# Mutating a minibinder against a FAS1-like dehydratase domain

A histidine flanked by two leucines marks one end of a β-strand in this target, a FAS1-like dehydratase domain-containing protein from Chloroflexota. That strand and the nearby helices and loops form the site for a 73-residue minibinder. All structures and effects described here are computed predictions of the interface, not measurements.

Target sequence: MDYSALKTGEIISSESIHLDRETVANFRNAVDDQSLLSICAEGETLVPPMAAAALSFRGAIKALEIPGGTLHLSQEITFYKSLNVGNKIKCEATITRNSIRKELRFIQIETCVTDEIKDKVLIGKSTITIPEVNQNE

Starting binder: MKIYKTTFEIIVPKEMLSDVFKDINNDFIKGFINRGNFVKIEKPIRVSMDVEIEELDDGTVRITVTIIRVEEN

A model of the two together, with the target as the first chain:
Amino acid sequence: MDYSALKTGEIISSESIHLDRETVANFRNAVDDQSLLSICAEGETLVPPMAAAALSFRGAIKALEIPGGTLHLSQEITFYKSLNVGNKIKCEATITRNSIRKELRFIQIETCVTDEIKDKVLIGKSTITIPEVNQNE
Amino acid sequence: MKIYKTTFEIIVPKEMLSDVFKDINNDFIKGFINRGNFVKIEKPIRVSMDVEIEELDDGTVRITVTIIRVEEN
Repeated sequence: MDYSALKTGEIISSESIHLDRETVANFRNAVDDQSLLSICAEGETLVPPMAAAALSFRGAIKALEIPGGTLHLSQEITFYKSLNVGNKIKCEATITRNSIRKELRFIQIETCVTDEIKDKVLIGKSTITIPEVNQNE
Repeated sequence: MKIYKTTFEIIVPKEMLSDVFKDINNDFIKGFINRGNFVKIEKPIRVSMDVEIEELDDGTVRITVTIIRVEEN
């Protein structure tokens, strides 16, 4: 992946996701959600907030081919509203920073999740670092 | 506005850094998922995790993790 070609403002992922029961259940199983609160759950129609956040970021991970062991220096998520099972969301990931400092590349990715009426559900921001390979000799 | 902040440090050999990051990321996701699985969002909530890494002279690394949760009025 040639990270130097990424431009600030570039939309690198745009998907629509249907949050059906299977999708939500797959997320809960993947994070081993067996806490007592989960067992005594109310509102089984609610989508866990972090499920939407995680799903919104996976498109960017694929688009950027982010290597295993990539260092995530910061992650920030602002949640504005809840989602229910059955809702459809649109997830967009945008590059908001791509800079080099002290032999490290800093890439900042912003994810925006909107619902069917175009209201914001969450905004995520993640900053990753990639060692800059010196290819100039 | 309510602000909750937690900071902790881990010192590990440099070769263990990748494994420790996987554990930190998993704990962050798991911790917020368990607390938020059945919480309806009625006002904006912002959560963040910031990781600072410092290489020490003896070949170890100090990892400082700061987790902040802000609940707006």

The binder's second strand pairs with the target's through backbone hydrogen bonds at target L73, Q75, I77 and F79. Its first helix reaches target L71, Q75, F27 and M50, and a loop rests against target F79 to S82. Each variant is compared with the parent, meaning the best design so far.

## N34T and I41W

Binder N34, in the helix, only grazes target D33, S35 and L37. In the loop, I41 lies against target F79, Y80, K81 and S82, with a backbone hydrogen bond to S82.

The pair is predicted to weaken binding. T34 has no lasting contact, while W41 reaches target P49 but loses Y80 and the hydrogen bond. The bulky indole may push the loop out of place.

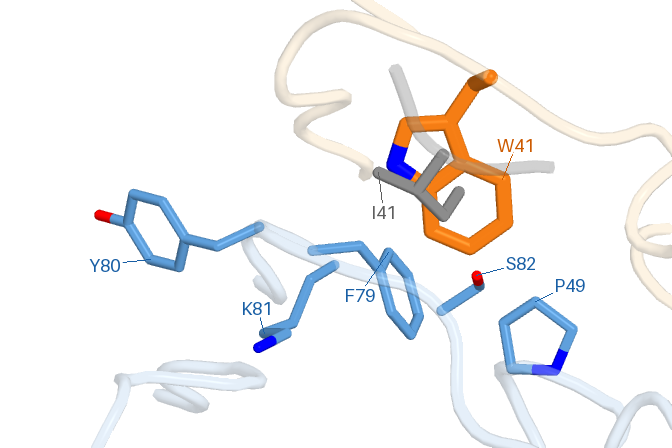
I41W beside target P49 and F79 to S82, with the old side chain gray, the new one orange and the target's residues blue. Throughout, dashed lines are the polar contacts of just the one model drawn; the text counts only contacts that most of the models share.

## I33T and N34E

Helix residue I33 touches target F27 and M50, next to the peripheral N34.

Predicted binding is essentially unchanged. T33 keeps F27 but loses M50, and E34 makes no stable contact. Binder F32 picks up target P49, which may offset the loss.

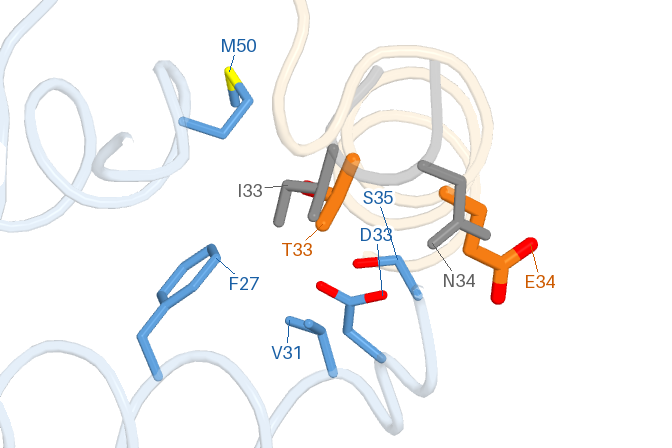
I33T and N34E with target F27, V31, D33, S35 and M50.

## K40A and P44G

Both sit in the binder's loop, where K40 brushes target L46 and S82, and P44 rests on target Y80.

Together they are predicted to weaken binding sharply, and the binder can no longer be placed with confidence. Trading rigid proline for flexible glycine could loosen the approach to the pairing strand, though K40A may also contribute.

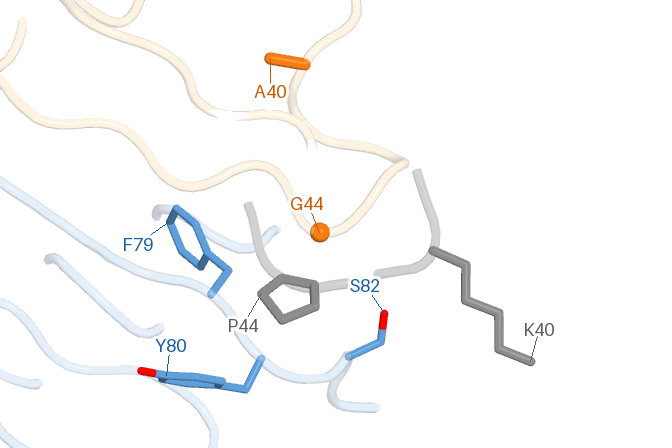
P44G and K40A near target F79, Y80 and S82, with the variant laid onto the parent's pose.

## S18N and F38L

Binder S18, early in the helix, skims target G69. Loop residue F38 contacts target L37.

This variant leaves predicted binding about where it was. The binder shifts, L38 meets target C40, and N18 lightly touches target G69 and L71. One peripheral hydrophobic contact seems to substitute for another.

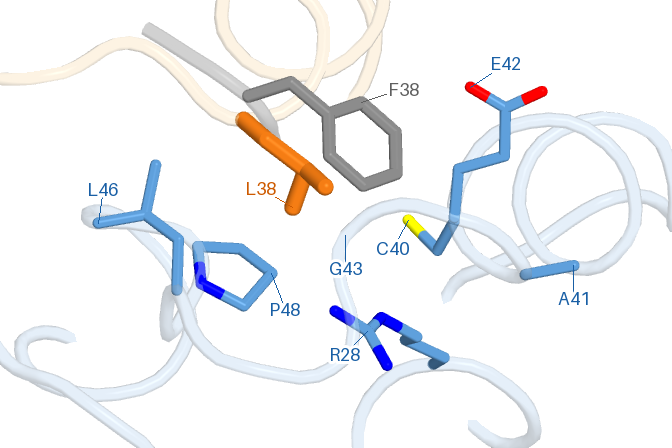
F38L among target R28, C40 to G43, L46 and P48.

## S18D and N25F

S18 again starts from its faint contact with target G69. Two helical turns along, N25 hydrogen-bonds to target Q75.

The combination is predicted to strengthen binding greatly, and it becomes the parent. F25 lies against target F57, H72 and Q75. Binder F21 gains target H72 and L73, and binder F28 gains Q75, while D18 only skims target G69 to L71. The likely explanation is that a row of aromatic rings buries more surface than the small amide allowed, although N25F is not tested alone.

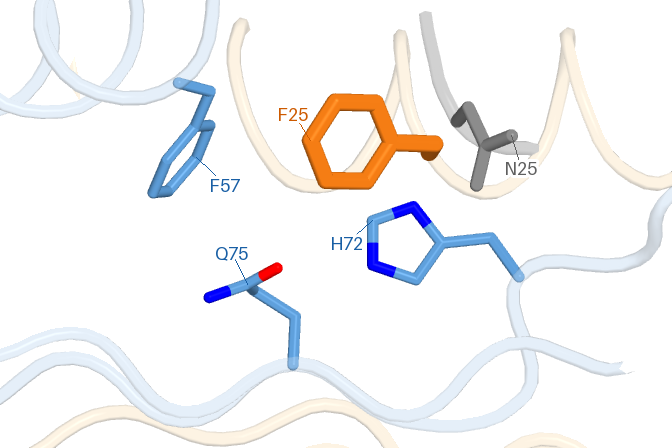
N25F with target F57, H72 and Q75.

## I41N and V47T

Binder I41 now touches target P49 as well as F79 to S82. Strand residue V47 meets target I77 through both backbone and side chain.

A large drop in binding is predicted. The binder docks differently, and neither new residue holds on to the target. Both mutations put polar groups on hydrophobic surfaces, where shedding water is probably poorly repaid.

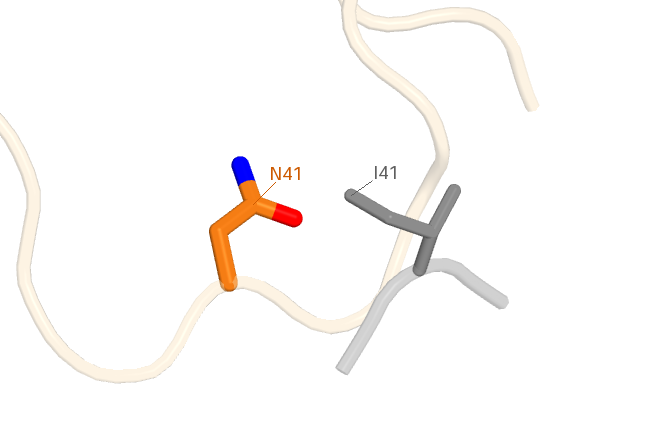
I41N, with the parent laid onto the new pose and no target residue close enough to draw.

## F28A and V47I

F28 reaches from the binder's helix to target Q75, and V47 pairs with target I77.

These mutations are predicted to weaken binding substantially. I47 keeps the backbone pairing, but its side chain now meets target F79. A28 loses contact, binder F25 leaves target F57 and Q75, and binder I33 leaves target F27. Removing the ring may unseat the helix, or the larger isoleucine may crowd it.

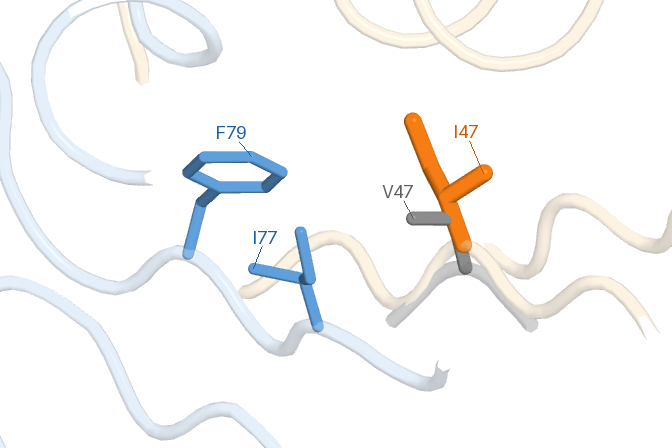
V47I beside target I77 and F79.

## L17R and M49R

Helix residue L17 just reaches target L71. Strand residue M49 forms a backbone hydrogen bond with target Q75.

The prediction shows no real change in binding. Yet the binder adopts another pose, with neither arginine consistently touching the target. The contacts do not explain the tie, so it says little about arginine in the parent's arrangement.

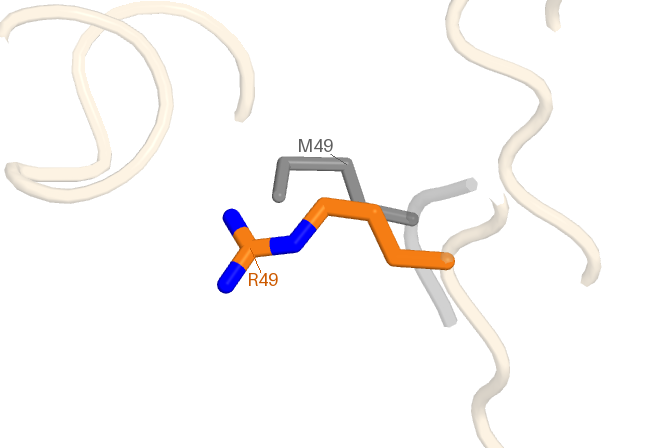
M49R, with the parent superposed on the new pose and no target residue within drawing range.

## N34K and R46K

Binder N34 grazes target D33, while R46 on the strand lies against target E76.

Binding is predicted to stay much the same. K46 forms a salt bridge with E76, K34 has no stable partner, and binder V39 loses target I39. Either positive side chain appears to suit the neighboring glutamate.

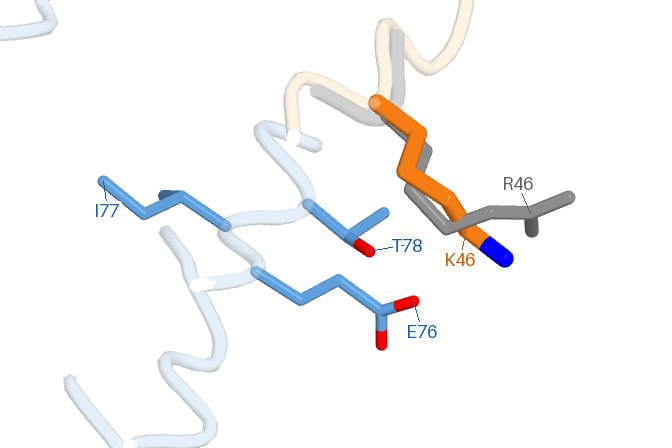
R46K with target E76, I77 and T78.

## F21H and M49V

Helix residue F21 covers target L71, H72 and L73. M49 holds target Q75 through its backbone.

Here the mutations are predicted to weaken binding. V49 preserves the pairing, and H21 hydrogen-bonds to the backbone of target H72 but loses L73. Binder F25 and F28 both leave target Q75, and F25 also leaves target F57. The new hydrogen bond and a salt bridge from binder K40 to target E42 apparently cannot replace that packing.

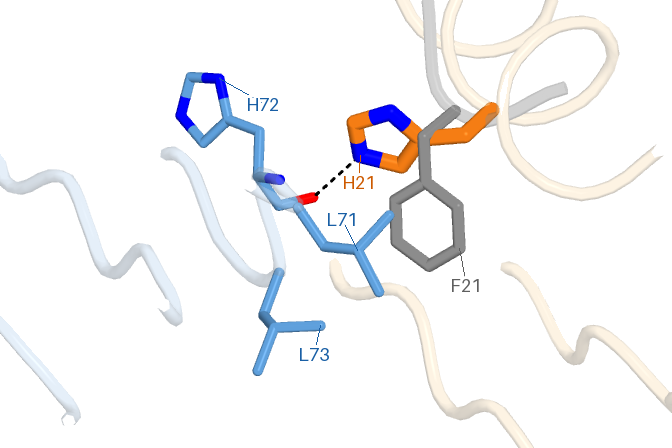
F21H against target L71, H72 and L73.

## R35A and V51L

Loop residue R35 has no regular contact with the target. Strand residue V51 meets target L73 with backbone and side chain.

The variant is predicted to weaken binding markedly. A35 stays free and L51 keeps both interactions. However, binder F21 loses target H72 and L73, and F25 loses target F57, while binder F32 gains target Q75 and I77. The longer leucine may displace the helix, though R35A could also affect the binder's fold.

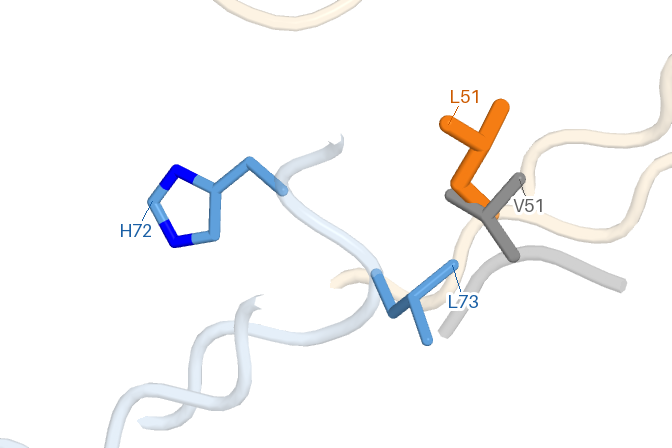
V51L next to target H72 and L73.

## K40M and M49Y

Binder K40 lightly touches target L46 and S82, and M49 offers its backbone bond to target Q75.

This pair is predicted to strengthen binding and is carried forward as the parent. M40 settles against target L46, a natural partner for a nonpolar chain. Y49 keeps the pairing, lies over target S74 and Q75, and hydrogen-bonds to the backbone of target H72. Binder R46 gains a salt bridge with target E76 and binder D50 meets target S74, although F25 loses Q75. Tyrosine plausibly helps by combining a broad ring with a polar tip, but the two mutations share the credit.

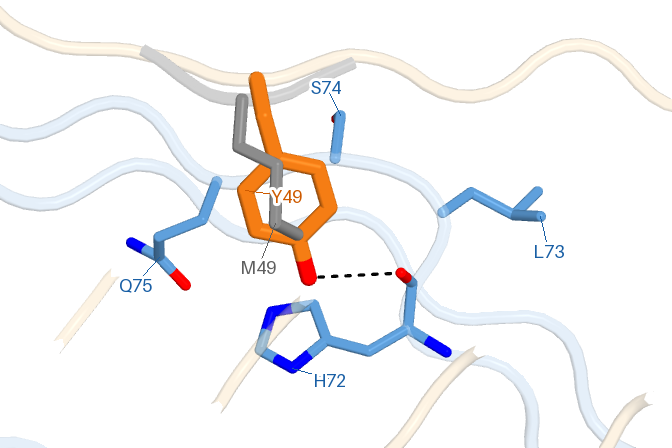
M49Y along target H72, L73, S74 and Q75.

## F28Y and I41V

In this parent, F28 contacts target M50, Q75 and I77. I41 still sits against target P49 and F79 to S82.

Predicted binding weakens severely. The binder reorients, Y28 touches target L36 and M50, and V41 loses contact. A buried hydroxyl at 28 or an underfilled space at 41 could each be responsible.

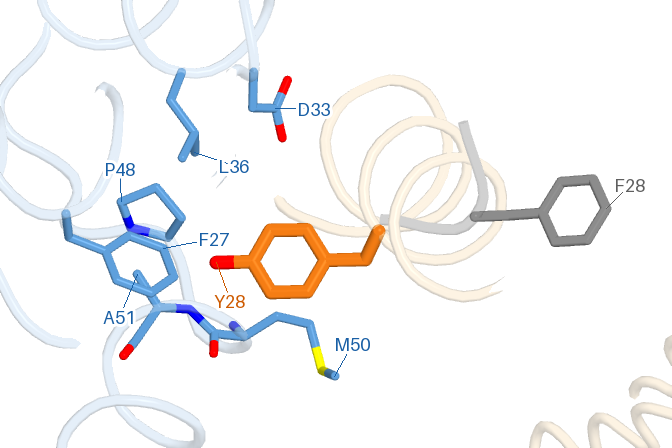
F28Y near target F27, D33, L36, P48, M50 and A51, with the parent laid onto the new pose.

## F21N and Y49R

Binder F21 spans target L71 to L73, while Y49 contacts target H72, S74 and Q75.

Replacing both is predicted to weaken binding greatly. In the resulting pose, N21 only brushes target L46 and R49 finds no lasting partner. Arginine at 49 appeared earlier without a net penalty, so the cost probably reflects losing F21, the tyrosine's added contacts, or both.

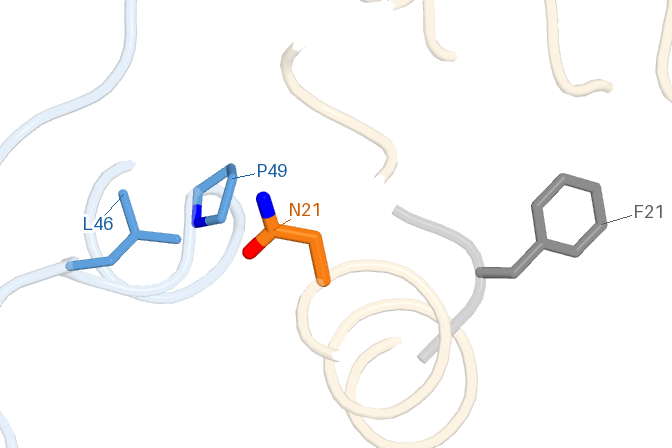
F21N near target L46 and P49, with the parent superposed on the new pose.

## I53T and E55D

Further along the binder's strand, I53 grazes target L71 and L73, and E55 makes no consistent contact.

The changes are predicted to weaken binding. The binder sits differently, with neither new residue engaged. Such light original contacts hardly explain this, though threonine and aspartate may support the binder's own sheet less well.

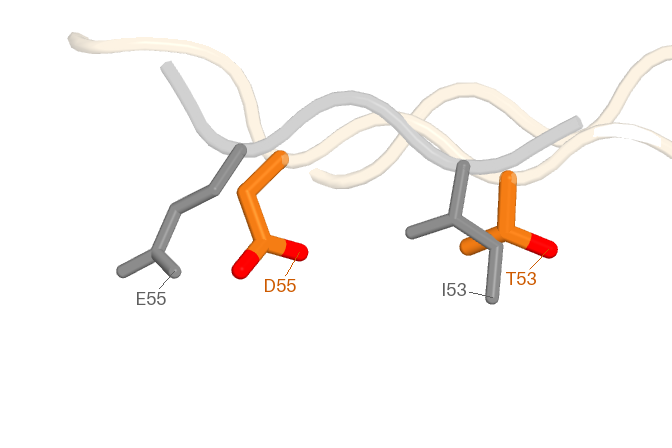
I53T and E55D, with the parent laid onto the new pose and no target residue near enough to show.

## K14P and F25Y

Both are in the binder's helix, with K14 clear of the target and F25 against target F57 and H72.

The predicted effect is negligible. P14 stays clear, and Y25 keeps H72 but loses F57. Binder M40 takes over side-chain contact with target S82 from I41. An aromatic ring beside H72 may be enough, and proline is often tolerated at the start of a helix.

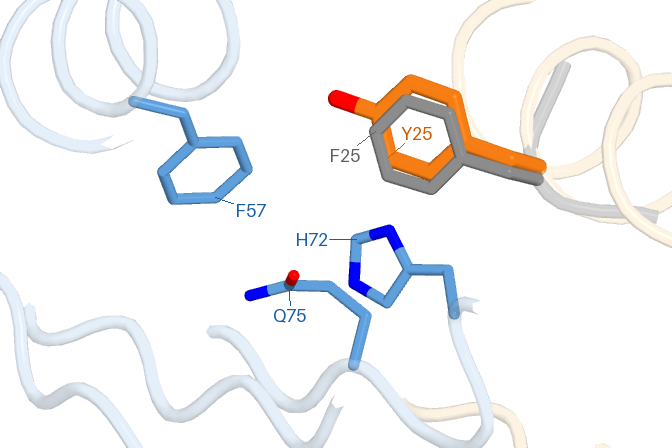
F25Y with target F57, H72 and Q75.

## V47K and V51D

These binder valines pair with target I77 and L73, respectively, and V51 also touches L73 with its side chain.

The variant is predicted to weaken binding drastically. The binder docks another way, and both positions lose their pairing. Charged groups are costly to bury beside aliphatic residues, and aspartate also favors strands poorly, so either could be the cause.

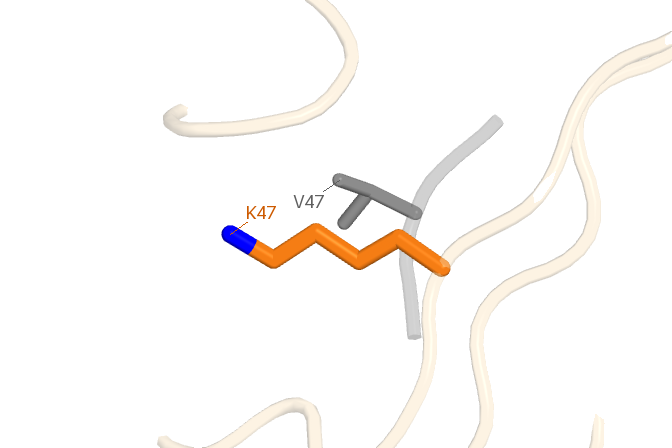
V47K, with the parent superposed on the new pose and no target residue close enough to draw.

## R46M and D50N

Binder R46 lies against target E76 and T78 and forms a salt bridge with E76. D50 touches target S74.

Removing both charges is predicted to weaken binding. The pose changes and neither replacement stays in contact. Since lysine was tolerated at 46, losing the positive charge is a reasonable suspect, though D50N may matter too.

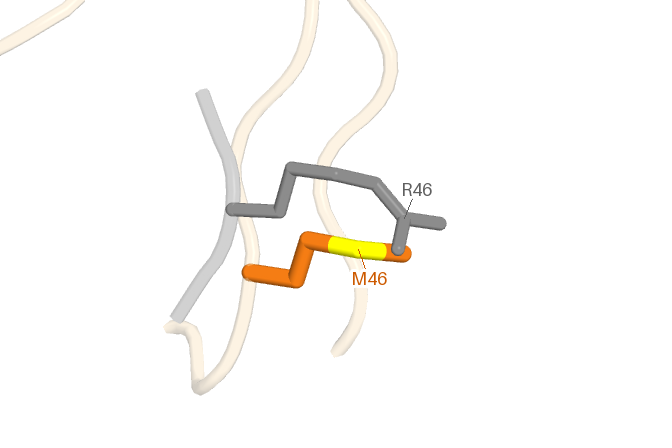
R46M, with the parent laid onto the new pose and no target residue within drawing range.

## What this target wants from a binder

The best design carries S18D, N25F, K40M and M49Y. Its interface is modelled with confidence, and it is predicted to bind far more strongly than the starting binder.

Final binder: MKIYKTTFEIIVPKEMLDDVFKDIFNDFIKGFINRGNFVMIEKPIRVSYDVEIEELDDGTVRITVTIIRVEEN

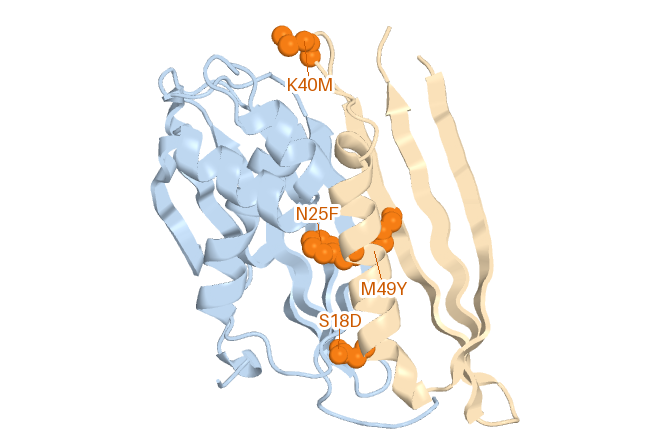
The final complex, with the target pale blue, the binder pale orange and the side chains that differ from the start as orange spheres.

The predictions favor a strand that pairs with target L73, Q75, I77 and F79 through binder positions 51, 49, 47 and 45. Along it, they prefer valine at 47 and 51, tyrosine at 49, and a positive side chain at 46 facing target E76.

On the helix, they favor phenylalanine at 21 and 28 and phenylalanine or tyrosine at 25, covering target L71 to L73, M50 and I77. Binder I29, F32 and I33 extend this hydrophobic face over target F27 and M50. In the loop, the preferred set is M40 against target L46, I41 against target P49 and F79 to S82, and P44 on target Y80.

Because mutations come in pairs, the cautions for individual positions are inferences. The predictions argue against larger, polar or charged replacements for the two valines, against replacing F21, F28 or I41, and against glycine at 44. Peripheral binder positions such as 14, 34 and 38 look more forgiving.